# Mutating a minibinder against an amino-acid acetyltransferase

The binder covers a helix near the N-terminus of its target, along with the loop that follows it. The target is an amino-acid acetyltransferase from Oxalobacteraceae, and the binder is a 92-residue helical protein that meets this surface with its fourth and fifth helices. All structures here are modeled, and every effect on binding is a computed estimate that no experiment has tested.

Target sequence: MATIRQATTADLPEIGQILENAGLPFSDIGPSHLPDFLVVEKDSAVVGCVGIERYGRDALLRSLAVDASRQGVGQGRHLVEAIEAHARQSGIARLFLLTTSASGFFEDHGYRAIAREDAPEALRHSTQFSKFCPASAVCMEKDLTQATKAGE

Starting binder: DDEFFEFLMGMSPEEFEEYLFSRYNLEELVELAMYLGRRLMDRYGFKNSRERRKLEFYMYWIERFRKRDDPEDLREFALAMLRYIRRVYNGR

A model of the two together, with the target as the first chain:
């Protein structure tokens, strides 16, 4: 059975391996990020992670990855649901993200594409927007303040 | 040296924990973790590349965190690294 929990400093080497294997940035992650990171455990192994970076009432969803070789397949949806719940509990009103290949997945979770210039200024100057993500990455947003979508 | 390394690695998990807890302040724990990590990588070996890479990540982050103002997080990390080194050595 898979269990999602808050990341700890001891999880950093596993998070680093998962992100490296997924081709995602890991070098800027440190202990101060970890209250806003979640991991998924299966059979006592960390097999996926996700986090947010806060910019006031906005946050950037980052570092969503699963380890297919260690049975992380299918955990991406659960991680997104969990980090959204975490963000809501933390007072976050809107989530943003950049993706090159997963826009359909995030659309299925209520995200919509926006122009990068329409993202908040603080996010546009973040390391993720300005340095790590390629220009081809799609910016997406989700409003977390609305009640659960009608009929869902 | 190898004698000291093997002395520490030969302890039971309970002995190892008590030895670390009772004998080392934070900076000494960090130095010990880095020393033992380097010796494991240089002189002993790993069952697989995943285990070696995980230690490389421990080495990467412990260096970056040494100068932080959060000593409890650094202490927890150094202890986790030391436990990992012991497990890997004894699982070879």
């Amino acid at each position: 059975m898979a269990t999602i929990r808050q990341a700890t400093t001891a999880d950093l080497p596993e998070i680093g391996q998962i992100l490296e294997n997924a081709g995602l940035p890991f070098s800027d992650i440190g202990p101060s990020h970890l209250p806003d990171f979640l991991v998924v455990e299966k059979d006592s192994a960390v097999v996926g992670c996700v986090g947010i970076e806060r910019y006031g009432r906005d946050a950037l969803l980052r570092s969503l990855a699963v380890d297919a070789s260690r049975q992380g397949v299918g955990q991406g949806r659960h991680l997104v649901e969990a980090i959204e719940a975490h963000a809501r509990q933390s007072g976050i009103a809107r989530l943003f993200l950049l993706t090159t290949s997963a826009s359909g997945f995030f659309e299925d979770h209520g995200y919509r594409a926006i122009a990068r210039e329409d993202a908040p200024e603080a996010l546009r100057h973040s390391t993720q927007f300005s340095k790590f993500c390629p220009a081809s990455a799609v910016c997406m947003e989700k409003d977390l303040t609305q009640a659960t979508k009608a009929g869902e | 040296d190898d004698e000291f390394f093997e002395f520490l690695m030969g302890m039971s998990p309970e002995e190892f924990e008590e030895y670390l807890f009772s004998r080392y302040n934070l900076e000494e724990l960090v130095e010990l973790a880095m020393y033992l990590g380097r010796r494991l990588m240089d002189r002993y070996g790993f069952k697989n590349s995943r285990e070696r890479r995980k230690l490389e990540f421990y080495m990467y982050w412990i260096e970056r965190f040494r100068k932080r103002d959060d000593p409890e997080d650094l202490r927890e990390f150094a202890l986790a690294m030391l436990r990992y080194i012991r497990r890997v050595y004894n699982g070879r």

Each mutant is built on the best design so far, called the parent sequence, and compared with it.

## 1. Y60L+D73Q

The model output for Y60L+D73Q is impaired binding. In the starting binder, Tyr60 hydrogen-bonds to the backbone of target Ser27, and Asp73 rests on target Thr9. The mutant cannot be placed on the target with confidence, so its contacts are unknown. Leucine has no hydroxyl to keep that hydrogen bond, but either mutation could be responsible. Both are discarded.

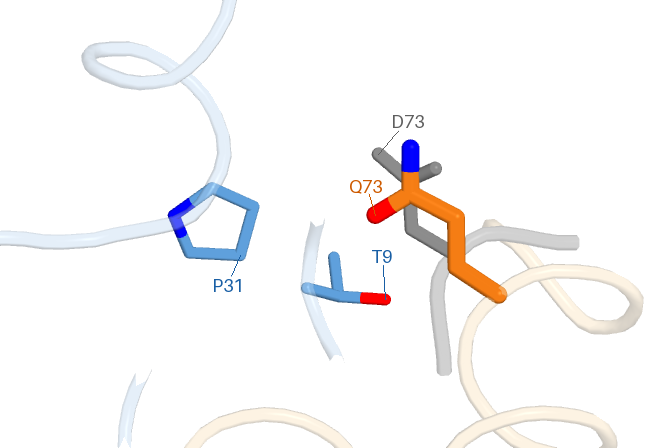
D73Q near target Thr9 and Pro31, with the old side chain in gray, the new one in orange and target residues in blue. In every panel, a dashed line is a polar contact in that particular model; some don't hold up in repeat predictions, and the text doesn't count them.

## 2. W61F

After W61F, the binder is predicted to gain affinity over the parent sequence. Its Trp61 lies against target Leu12, Pro13, Gly16 and Phe26 and hydrogen-bonds to the backbone of Ile29. Phe61 keeps only Leu12 and Pro13. A smaller ring may settle more comfortably on this nonpolar patch, although the contacts alone do not explain the gain. W61F is carried forward.

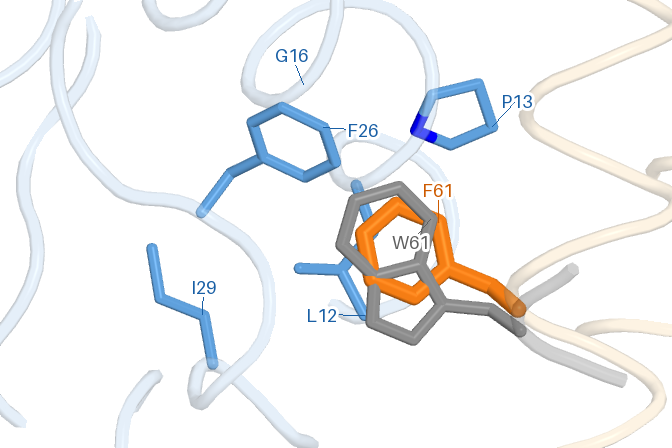
W61F among target Leu12, Pro13, Gly16, Phe26 and Ile29.

## 3. K54L

K54L leaves the binder's modeled hold on the target tighter. In the parent sequence, Lys54 lies across target Pro13 and Glu14, and Leu54 extends this footprint to Gln17. Binder Arg53 gives up its packing against that glutamine, while binder Phe65 reaches target Thr9. Leucine plausibly covers the proline ring and the neighboring side-chain carbons without bringing a charge into the interface. The mutation is kept.

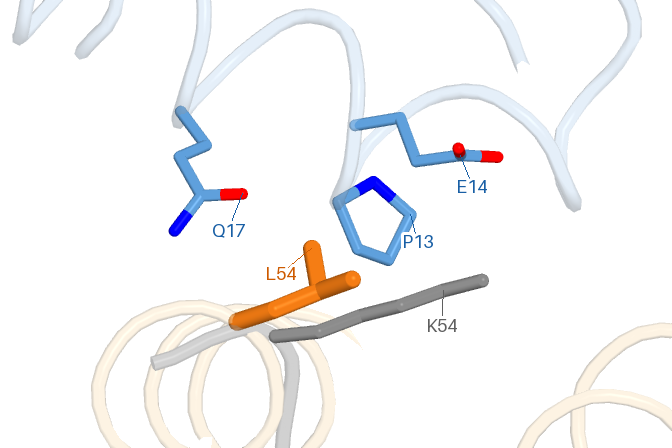
K54L beside target Pro13, Glu14 and Gln17.

## 4. K67E

The predicted affinity of K67E shows no real departure from the parent sequence. Binder position 67 is on the fourth helix, but neither lysine nor glutamate makes a lasting contact with the target, which probably explains why reversing the charge matters so little. Lys67 stays.

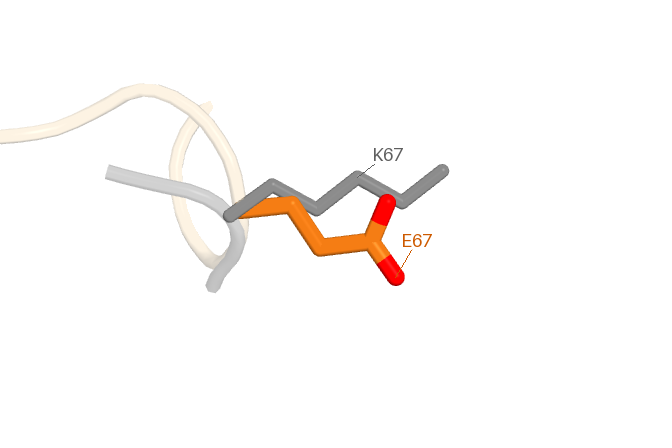
K67E, with no target residue near enough to be drawn.

## 5. L54M

For L54M, the model reports impaired binding. Binder Met54 touches target Pro13, Glu14 and Gln17 just as Leu54 does, so the contacts do not account for the difference. One possibility is that branched leucine fits more snugly than a long, flexible chain, whether methionine or lysine. The parent sequence keeps Leu54.

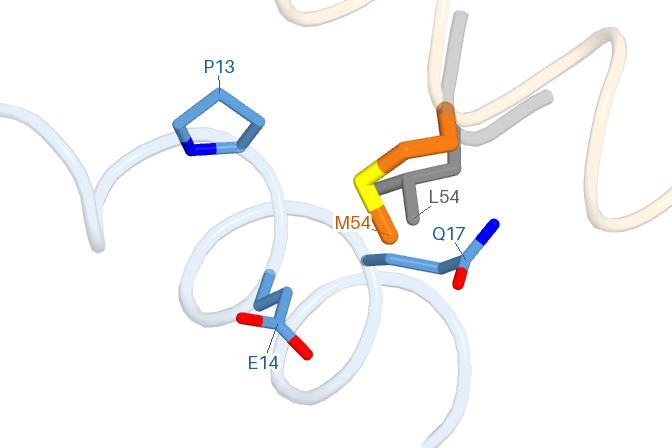
L54M against target Pro13, Glu14 and Gln17.

## 6. E17D+F57L

With E17D+F57L, the binder is expected to gain affinity. Binder position 17, on the second helix, has no persistent target contact in either form. Replacing Phe57 with leucine drops target Gly16 and Glu20 but preserves Pro13, Gln17 and Phe26, and binder Phe61 now reaches target Phe26 too. The smaller side chain may give the neighboring ring room to settle, though the two mutations are not tested separately. Both enter the parent sequence.

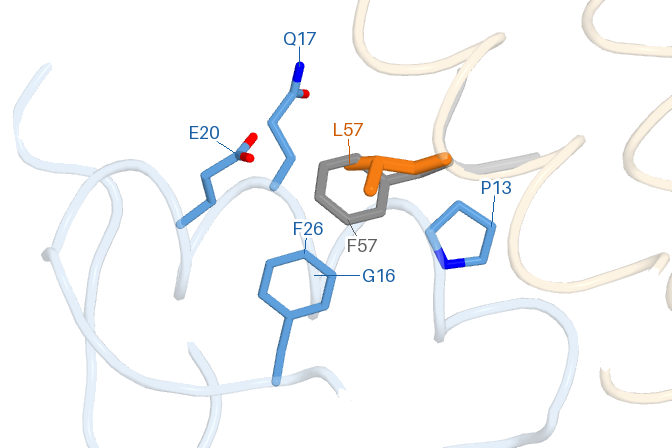
F57L near target Pro13, Gly16, Gln17, Glu20 and Phe26.

## 7. F61S

F61S makes the predicted hold on the target far looser. Where binder Phe61 covers target Leu12, Pro13 and Phe26, serine only grazes Pro13. The binder shifts: its Arg50 leaves target Gln17 and Asp67 for a salt bridge with Glu14 and a hydrogen bond to the Ser44 backbone, and its Arg64 moves onto target Phe26. These new contacts apparently cannot make up for leaving a hydrophobic patch uncovered. Phe61 is retained.

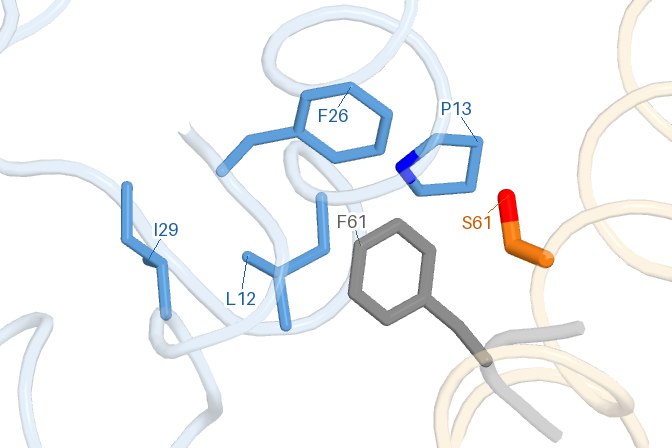
F61S facing target Leu12, Pro13, Phe26 and Ile29.

## 8. Y58M+R64L

Y58M+R64L brings a steep decline in computed affinity. Binder Tyr58 sits on target Pro13, whereas Met58 meets Ala10 instead. Binder Arg64 only brushes target Ser27, and Leu64 has no consistent partner. The binder again changes position, with its Arg50 trading target Gln17 and Asp67 for Glu14 and Ser44. Losing the ring over the proline may unseat the helix, but the arginine could matter as well. Neither mutation is kept.

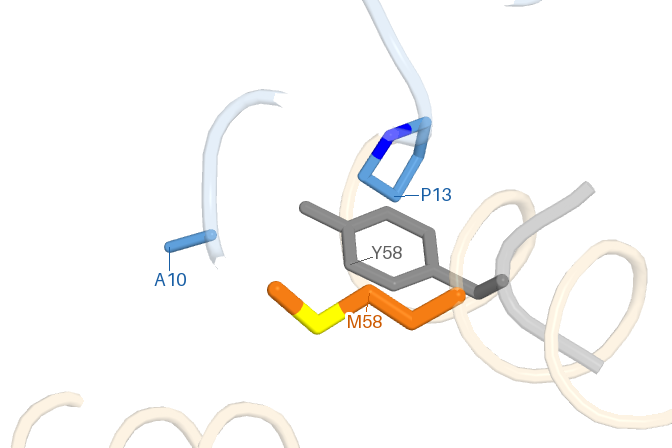
Y58M beside target Ala10 and Pro13.

## 9. F65L+E76I

The model output for F65L+E76I is improved binding. Binder Leu65 keeps the phenylalanine's contacts with target Thr9 and Pro31 but loses Leu12. On the fifth helix, Ile76 skims target Ala10, as Glu76 does.

Around them, binder Arg64 gains a hydrogen bond to the backbone of target Ile29, binder Arg68 meets target Pro31, and binder Asp73 hydrogen-bonds to target Thr9. The salt bridge from binder Arg50 to target Asp67 is lost. Less bulk at 65 could let this end sit closer, and isoleucine may suit an alanine neighbor better than glutamate does. The pair is carried forward with the credit undivided.

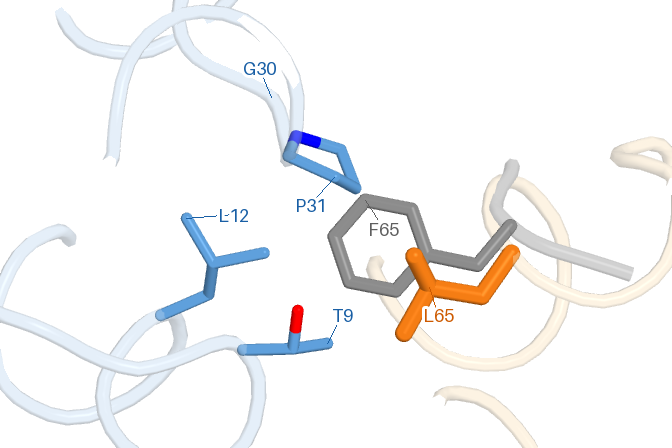
F65L near target Thr9, Leu12, Gly30 and Pro31.

## 10. Y60W+F77L

After Y60W+F77L, the binder shows a predicted gain in affinity. In the parent sequence, Tyr60 leans on target Phe26, and the larger Trp60 also covers Ser27. Binder Leu77 keeps target Pro13 but lets go of Thr9, as does binder Leu65. Binder Asp73 now nestles against target Thr9 and Pro31, and binder Arg50 recovers its salt bridge with target Asp67. Wider coverage of the loop or an easier fit for the fifth helix could explain the result. Both mutations are adopted.

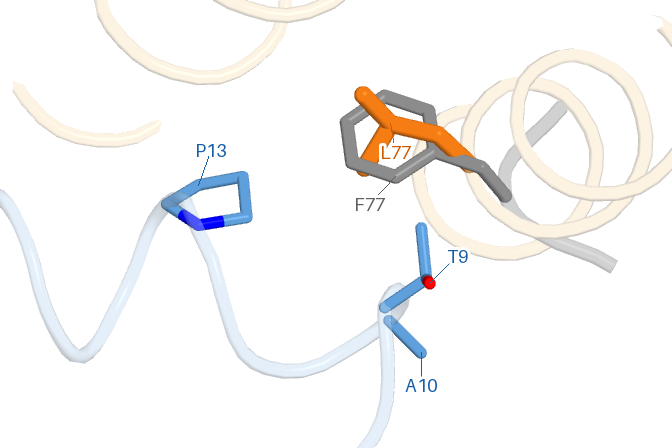
F77L beside target Thr9, Ala10 and Pro13.

## 11. W60Y+K67E

W60Y+K67E leaves the modeled hold about as it was. Binder Tyr60 keeps target Phe26 and gives up Ser27, position 67 remains clear of the target, and binder Arg50 loses its salt bridge to target Asp67. Since K67E alone has little effect in mutant 4, either ring seems to serve at 60. This hints, without proving it, that F77L drives the preceding gain. The parent sequence is unchanged.

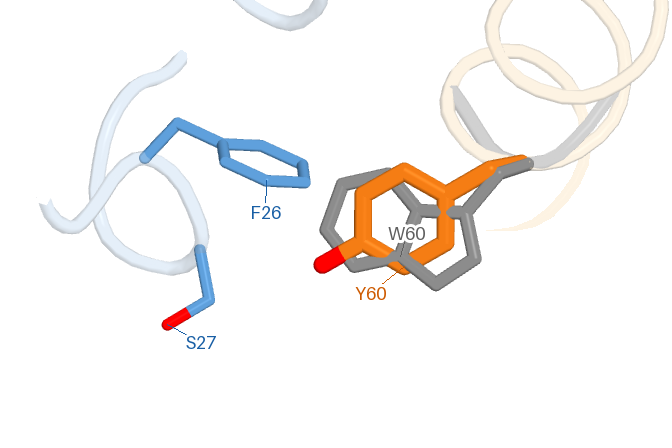
W60Y next to target Phe26 and Ser27.

## 12. F61M

Predicted affinity for F61M falls far below that of the parent sequence. Binder Met61 holds on to target Leu12 but loses Pro13 and Phe26. Hydrophobicity alone therefore seems insufficient here, and a flat, rigid ring probably spans these residues in a way that a flexible chain cannot. Phe61 stays.

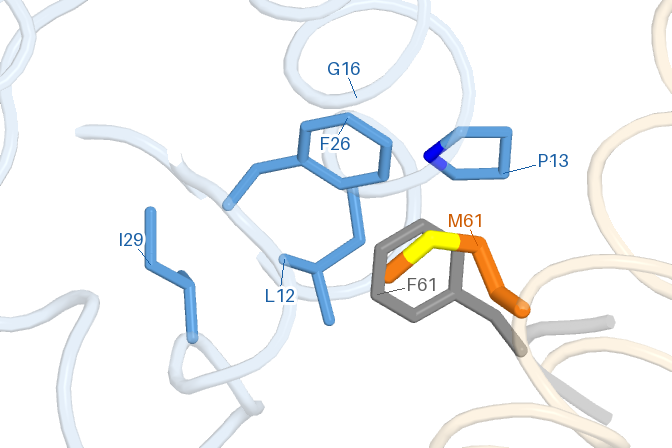
F61M among target Leu12, Pro13, Gly16, Phe26 and Ile29.

## 13. L57F+Y58R

The model gives impaired binding for L57F+Y58R. Restoring binder Phe57 brings back contacts with target Gly16 and Glu20, and binder Arg58 still lies on target Pro13. Binder Leu77 gains target Thr9, but binder Phe61 loses target Phe26 and binder Ala80 loses target Ala10. The change at Phe61 mirrors mutant 6, consistent with crowding by a ring at 57, though replacing the tyrosine may also cost something. Both mutations are dropped.

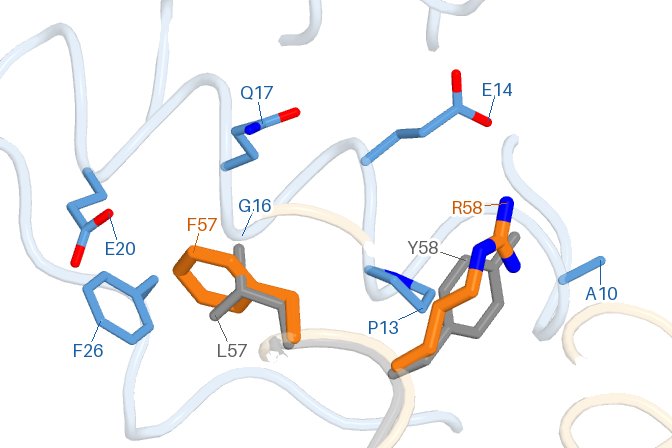
L57F+Y58R along target Ala10, Pro13, Glu14, Gly16, Gln17, Glu20 and Phe26.

## 14. Y58D

With Y58D, the binder is predicted to lose much of its affinity. Its Asp58 still touches target Pro13, while its Ala80 parts from target Ala10. A short, charged side chain is probably a poor cover for proline, whose ring stacks well against aromatics. This single mutation shows that position 58 matters in its own right, and Tyr58 is retained.

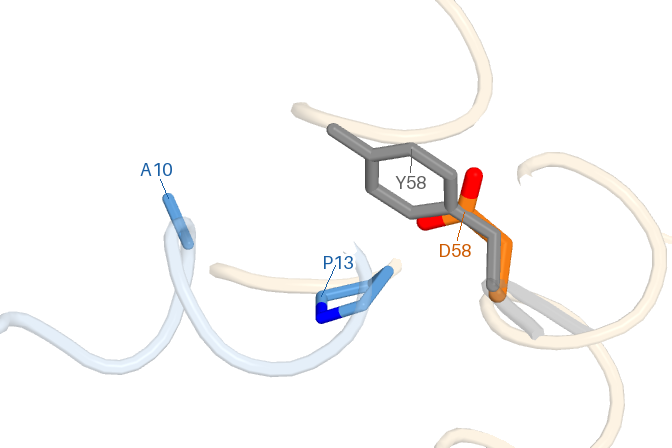
Y58D facing target Ala10 and Pro13.

## 15. R50H+Y58M

R50H+Y58M leaves the computed hold far looser. In the parent sequence, Arg50 lies against target Gln17, makes a backbone hydrogen bond with it and forms a salt bridge with target Asp67, while Tyr58 covers target Pro13. The mutant yields no reliable binding arrangement. Histidine is shorter than arginine and mostly uncharged, so it is unlikely to keep the salt bridge. However, every mutant lacking Tyr58 fares poorly, so the histidine's share is unclear. Neither mutation is kept.

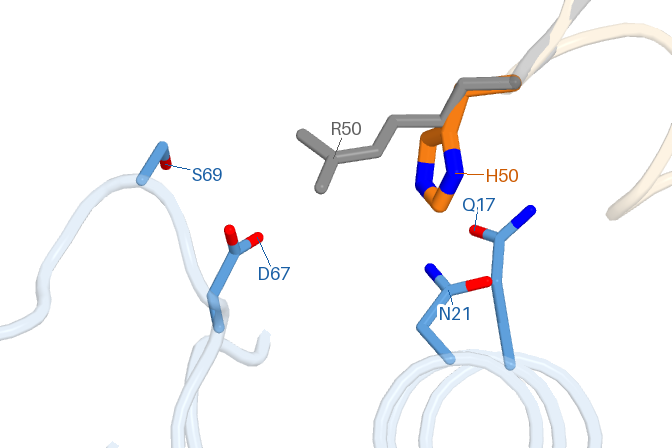
R50H near target Gln17, Asn21, Asp67 and Ser69, with the mutant laid onto the pose of the parent sequence.

## 16. F61Y+I76F

For F61Y+I76F, predicted affinity declines from the parent sequence. Binder Tyr61 keeps target Leu12 and Pro13 but exchanges packing on Phe26 for hydrogen bonds to the backbone of Phe26 and Ile29. Binder Ile76 by now rests on target Thr9 and Ala10, whereas Phe76 only grazes Ala10. Either change could be the cause, although Trp61 also suggests that hydrogen bonding to this loop does not guarantee a better fit. Both are discarded.

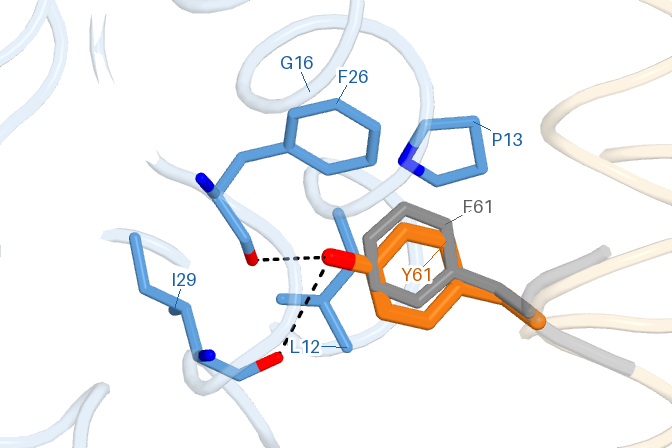
F61Y among target Leu12, Pro13, Gly16, Phe26 and Ile29.

## The resulting design

The best design is mutant 10, which carries E17D+K54L+F57L+Y60W+W61F+F65L+E76I+F77L. It is predicted to bind far better than the starting binder, and its interface is modeled with confidence.

Final binder: DDEFFEFLMGMSPEEFDEYLFSRYNLEELVELAMYLGRRLMDRYGFKNSRERRLLELYMWFIERLRKRDDPEDLRILALAMLRYIRRVYNGR

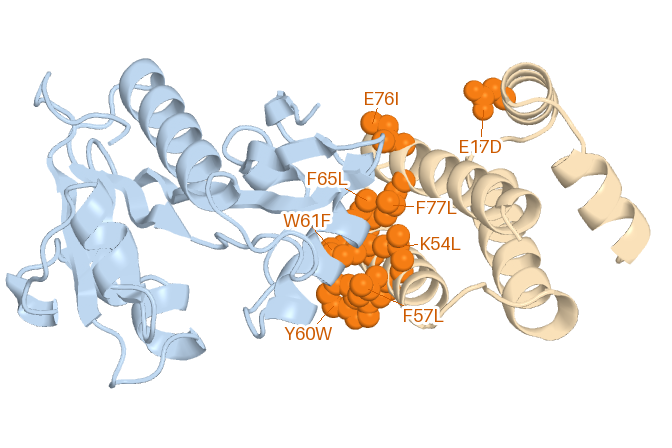
The whole final complex, with the target in pale blue, the binder in pale orange and side chains that differ from the start as orange spheres.

## What this target wants from a binder

The predictions favor a close-fitting hydrophobic cover centered on target Pro13 and extending to Leu12 and Phe26. The clearest preferences on the binder are phenylalanine at 61, tyrosine at 58 and leucine at 54. Leucines at 57, 65 and 77 and isoleucine at 76 complete this surface, though each is supported only by paired mutations. Binder position 60 accepts tyrosine or tryptophan against target Phe26.

Polar contacts line the rim of the final model: binder Arg50 with target Gln17 and Asp67, binder Arg53 with target Glu20, binder Arg64 with the target Ser27 backbone, and binder Asp73 with target Thr9. Their individual worth is untested. Binder position 67 tolerates either charge.

The predictions argue against serine or methionine at binder position 61, lysine or methionine at 54, and replacing Tyr58, most clearly with aspartate. They also caution against choosing a side chain for its reach, since several favored mutants use a smaller residue that touches less of the target.